The target was endoribonuclease YbeY from Deinococcus geothermalis.

Target sequence: MIDLIARKTPPPGLRPALRAALTSAMRHFGVEDREVTVVLVGDRTIRALKREHWGEDAPTDVLSFPTWEPGDPFMPPHLGDIIISLDTAGRQAAARGHSLTREVALLASHGLTHLVGHDHPHAEGLGFEEGATGPEWQVFHDAWEAARLALPPEA

Starting minibinder: NEESEEGEGEDFELTGEDEEVVKEALRDMGYPDRMTIIMLIYLLKLMRAKELRELFEKLKAARKAKQ

Folding the sequences together gives this model.
Amino acid sequence: MIDLIARKTPPPGLRPALRAALTSAMRHFGVEDREVTVVLVGDRTIRALKREHWGEDAPTDVLSFPTWEPGDPFMPPHLGDIIISLDTAGRQAAARGHSLTREVALLASHGLTHLVGHDHPHAEGLGFEEGATGPEWQVFHDAWEAARLALPPEA
Amino acid sequence: NEESEEGEGEDFELTGEDEEVVKEALRDMGYPDRMTIIMLIYLLKLMRAKELRELFEKLKAARKAKQ
């Protein structure tokens, strides 16, 4: 189940598309029976959260707040929260030549992969632009592929 | 029940001052600073934009009264 909360209003169609994409990614990980919260915010909010939690004032598109640790035998019913800036996602979508909906789905799948216990080496953006490879990155790319296949066709 | 204007009622931006007043309020209640991020996310998830604005205005007023 996906609890989707908007503190910045997304365009029409984004909410149902994101639910479909993220549900597909959750199914890919075998966690469709769990709950995930996605909060759509602006740049001010996500920067404040990043500064408060990590002490960093750097560009931020997505933050993940997991409720459990890898190796814990008891996965909780709620996996955590994924916070996405629609402002940063909009700029990234424009720069990459695809829709805001597609960019938000990409960020959400990336955040979900963190929530289920995966991590990767540091890289700019989501690693695609720097050619990030290897098993640590492949799990993120596979989750995105599952999410992408559930999105409506983009023109 | 619902916001009088949809666009106005949905959007909310957390500021640095909002972050600080939540931290101060939690300290006053005896909570450690690490609870600040947990509370900020909780508020963003559970409160409507109008309620958030009213809460933060009250906290800012209380902060100012202490100065």

All structures and binding effects described here came from computation rather than measurement.

The first design made two swaps in the binder's third helix: T36S, where threonine rested against target E52, and L46R, where leucine grazed target R7. It scored below the starting sequence, which remained the baseline. S36 hardly reached target E52, and R46 only brushed target R7. Looser packing or two nearby positive charges could have been responsible.

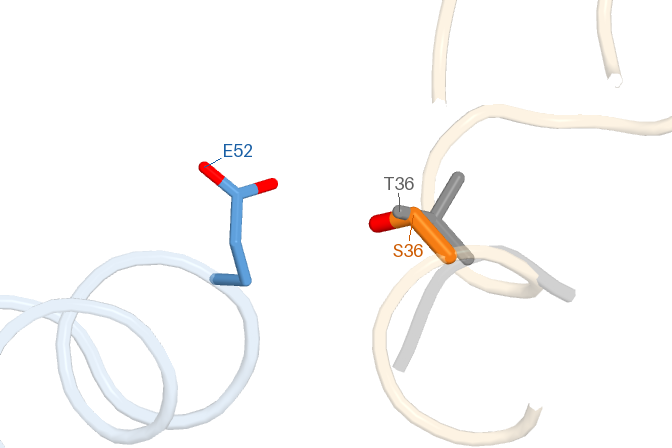
T36S beside target E52, with the old side chain in gray, the new one in orange and the target in blue. Only one of the repeated predictions is pictured each time, with dashes for its possible hydrogen bonds; a bond that most other predictions lack is treated as absent in the text.

L46T alone replaced the leucine that grazed target R7. Predicted affinity increased, and the swap entered the baseline. T46 made no lasting contact with the target, so the contacts did not explain the gain.

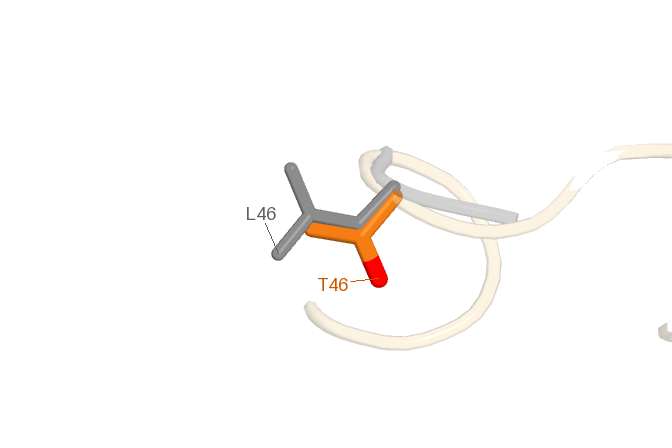
L46T, with no target residue near enough to draw.

L44Y changed a third-helix leucine that lay against target L49 and hydrogen-bonded through its backbone to target R7. The design was far less likely to bind, by the model. It could not be placed reliably on the target, perhaps because the rigid tyrosine ring did not fit the leucine's space.

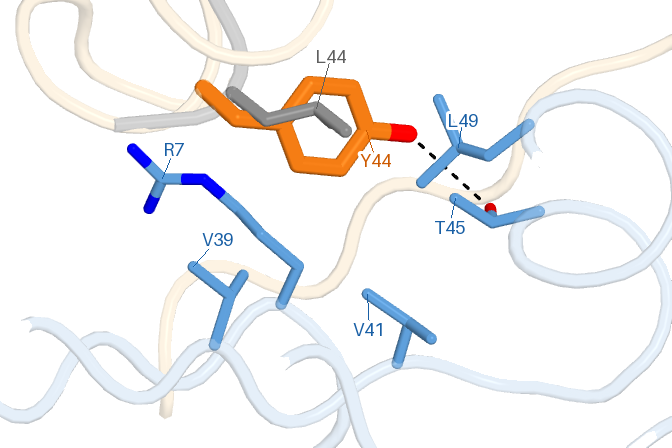
L44Y among target R7, V39, V41, T45 and L49.

In the binder's loop, L14S replaced a leucine that touched target T45 and L49, its backbone hydrogen-bonded to the threonine. This design was predicted to bind more weakly. S14 touched target R44 and T45 and bonded to both through its backbone, but no longer reached L49. The extra polar contact apparently did not repay the lost hydrophobic one.

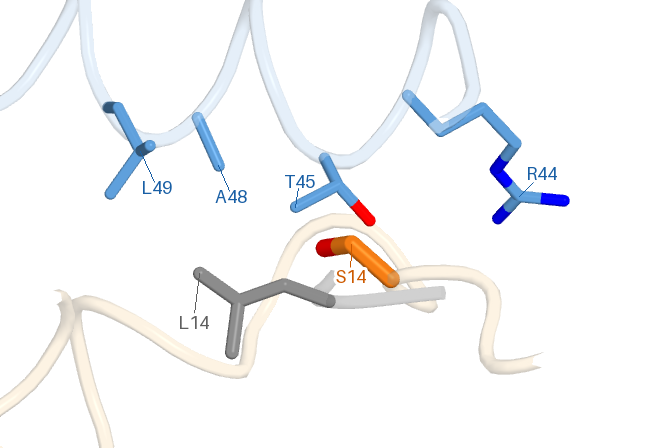
L14S with target R44, T45, A48 and L49.

L14A shortened the same leucine, together with E5R at a loop position that had no regular target partner. The pair was inferior by the score. R5 found no partner either, while A14 kept target T45 and lost L49. That echoed the serine result, although the two swaps were not separated.

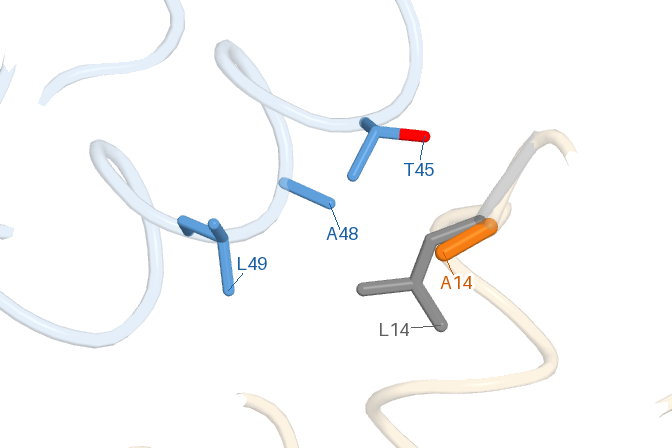
L14A with target T45, A48 and L49.

F12E altered a loop residue whose backbone hydrogen-bonded to that of target R7. Predicted affinity decreased sharply. E12 kept the bond, but binder D11 lost its packing against target R7, as did binder L14 against target L49. The phenylalanine may have helped hold the loop in shape.

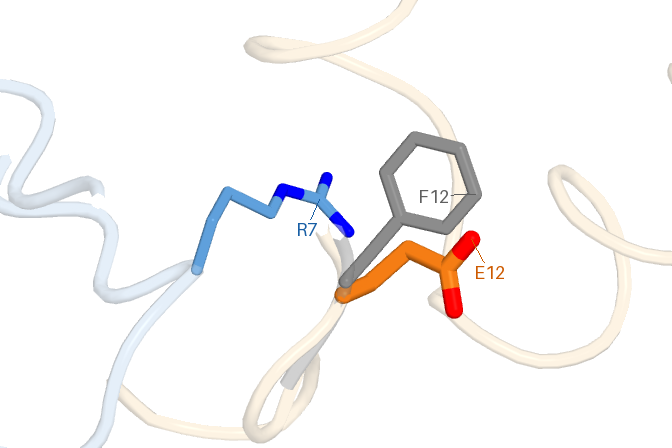
F12E next to target R7.

T36Y put an aromatic ring where threonine met target E52. It scored far below the baseline. Y36 still touched that glutamate, but contacts shifted elsewhere: binder D11 gained a salt bridge to target K8, while binder E10 lost one to target R7. The bulky ring may have nudged the binder out of position.

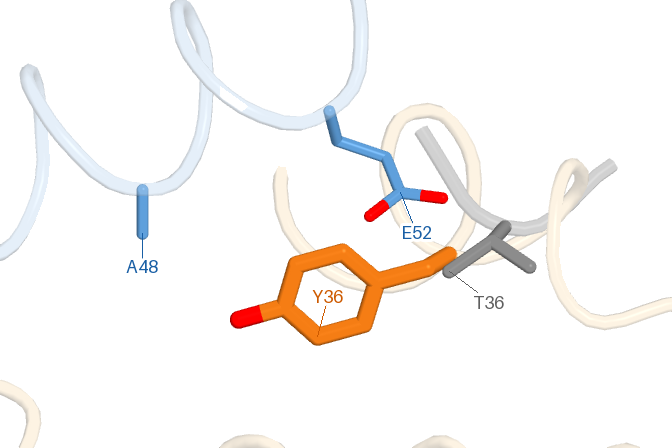
T36Y near target A48 and E52.

K45M replaced a third-helix lysine that lay along target I5, T37 and D81 and formed a salt bridge with the aspartate. Binding was predicted to be much weaker. No dependable bound arrangement emerged. Methionine is long but uncharged, which suggested that the lysine's charge helped anchor the helix.

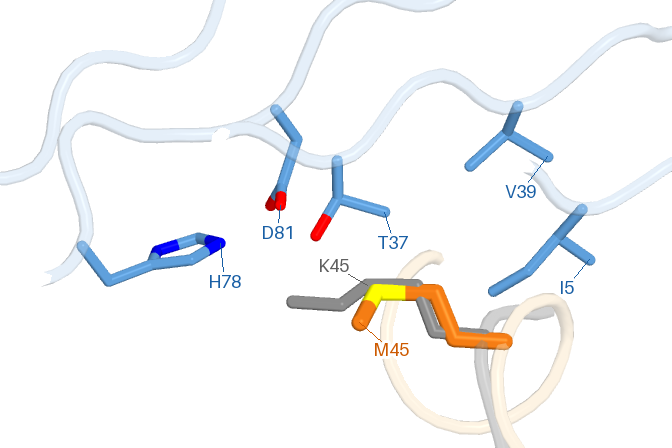
K45M among target I5, T37, V39, H78 and D81.

L14N put a polar side chain of similar size where leucine touched target T45 and L49. By the model, the design was less likely to bind. N14 held on to the threonine but, like serine and alanine, lost target L49, pointing to a need for hydrophobic character as well as size.

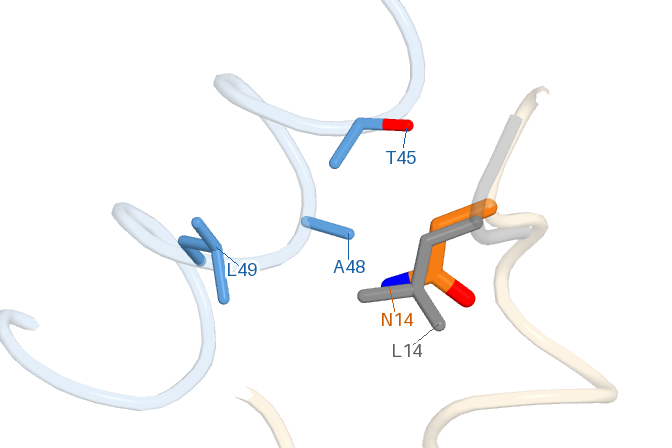
L14N with target T45, A48 and L49.

K45E reversed the charge of the lysine paired with target D81. The design scored below the baseline. The binder sat differently, with E45 forming a salt bridge to target R7 and a hydrogen bond to target T45. As with methionine, losing the positive charge probably undermined the original placement, though here new partners may have limited the damage.

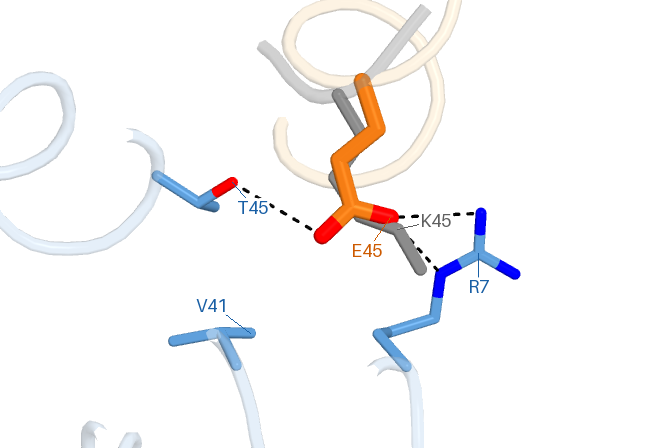
K45E with target R7, V41 and T45, the old binder overlaid on the new pose.

F12D and I37N came together. The phenylalanine had paired backbones with target R7, and the third-helix isoleucine had nestled among target L49, E52, H53 and F65. The result was far inferior by the score. D12 traded its backbone bond for a salt bridge to target R7, while N37 bonded to the backbone of target L49 but lost H53 and F65. Either a disturbed loop or a polar group in a largely hydrophobic patch could have caused the drop.

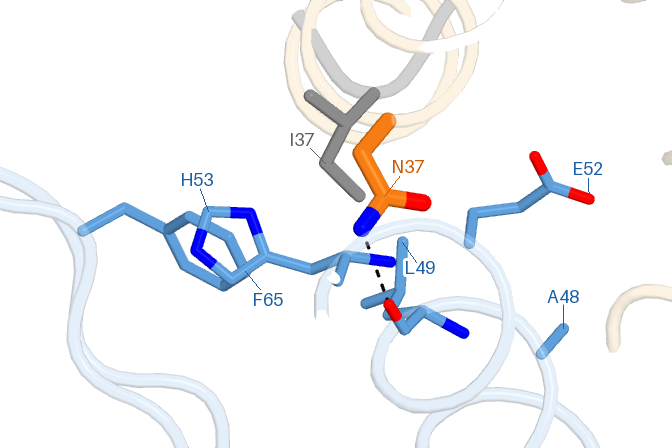
I37N among target A48, L49, E52, H53 and F65.

Another design combined the loop swaps D11E and M47W. The aspartate had touched target R7 and K8 and hydrogen-bonded to T9, and the methionine's backbone had bonded to target R7. This design was predicted to bind more tightly, and both swaps joined the baseline. E11 kept the old contacts and added packing against target T9, W47 kept the backbone bond, and binder E10 gained its own to target R7. Glutamate's longer reach may have helped, but neither swap was tested alone.

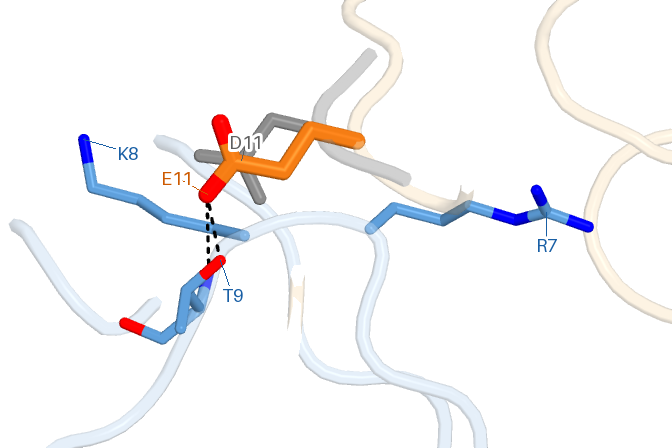
D11E beside target R7, K8 and T9.

E10I and E13R removed two acidic binder residues. E10 had bonded through its backbone to target R7, and E13 had hydrogen-bonded to target G42 and T45. Predicted affinity decreased greatly, and the model found no convincing placement. Losing negative charge near target R7 and R44 was a plausible cause, with each swap's share unknown.

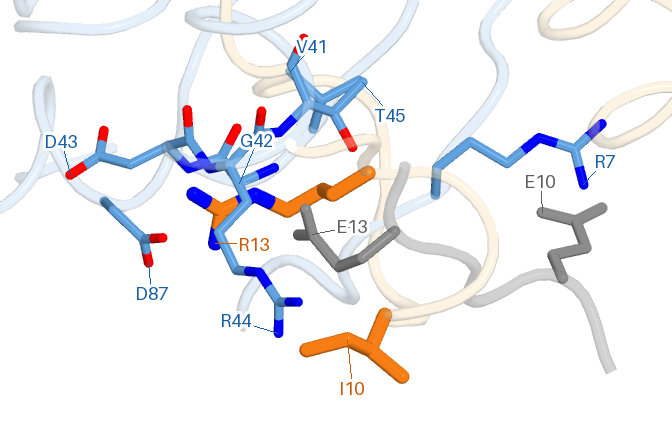
E13R and E10I overlaid on the earlier pose, near target R7, G42, R44, T45 and D87.

In the second helix, E19V replaced a glutamate that formed a salt bridge with target R51 but also sat near the negative charge of target E52. The design scored above the baseline and took its place. V19 settled against target E52, while binder E13 exchanged its contacts with target G42 for a salt bridge to target R44, which binder T15 now touched too. Relief of repulsion, along with these new contacts, probably outweighed the lost bridge.

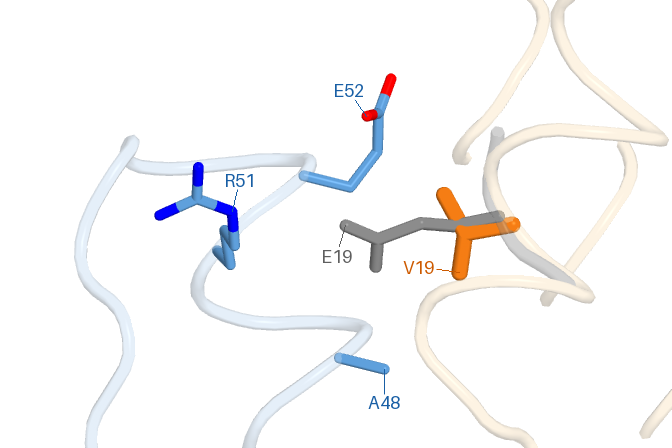
E19V near target A48, R51 and E52.

K58A trimmed a fourth-helix lysine with no persistent target contact. Predicted affinity was essentially unchanged, and the swap was not kept. A58 also stayed clear of the target, which likely explained the indifference.

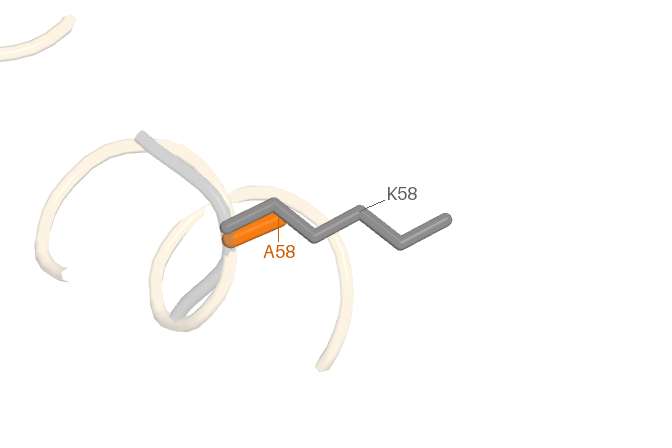
K58A, with no target residue close enough to show.

T36L replaced the threonine against target E52 with a larger, nonpolar residue. The design was inferior to the baseline by the score. L36 touched the same glutamate, so the contacts offered no clear reason. Taken with the tyrosine and serine designs, the result suggested that threonine's compact, branched shape suited this spot.

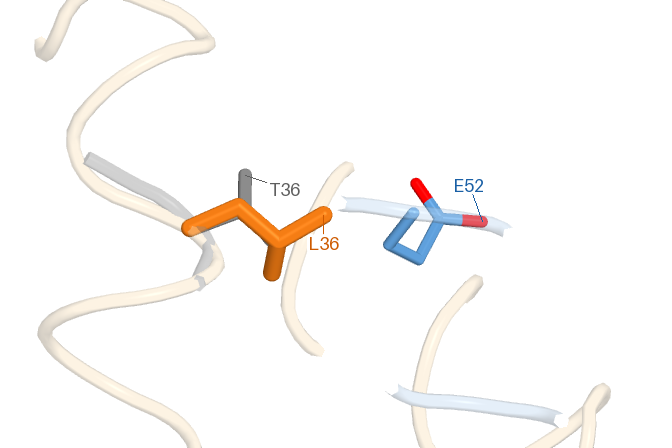
T36L beside target E52.

The best design overall carried D11E, E19V, L46T and M47W. It scored far above the start, and its interface was predicted with confidence.

Final sequence: NEESEEGEGEEFELTGEDVEVVKEALRDMGYPDRMTIIMLIYLLKTWRAKELRELFEKLKAARKAKQ

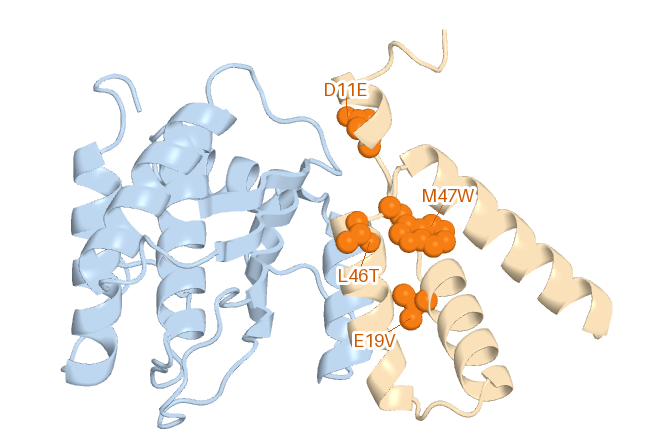
The final complex, with the target in pale blue, the binder in pale orange and side chains that differ from the start as orange spheres.

The predictions favored a binder whose third helix laid aliphatic side chains (I37, L40, I41 and L44) over the target patch around L49 and F65. Flanking them, a compact T36 met target E52 and a positive K45 paired with target D81. In the second helix, nonpolar V19 and positive K23 accompanied each other against target E52.

Binder residues 10 to 14 carried much of the remaining interface. The favored stretch had glutamates at 10, 11 and 13 facing target R7, T9 and R44, phenylalanine at 12 pairing backbones with target R7, and leucine at 14 reaching target L49. The backbones of binder L44 and W47 also held target R7.

On the binder, the predictions disfavored larger side chains at 36 and 44, small or polar ones at 14, an acid at 12 or 19, and loss of the positive charge at 45. A polar residue at 37 and removal of the acids at 10 and 13 also looked unfavorable, though that evidence came only from paired swaps.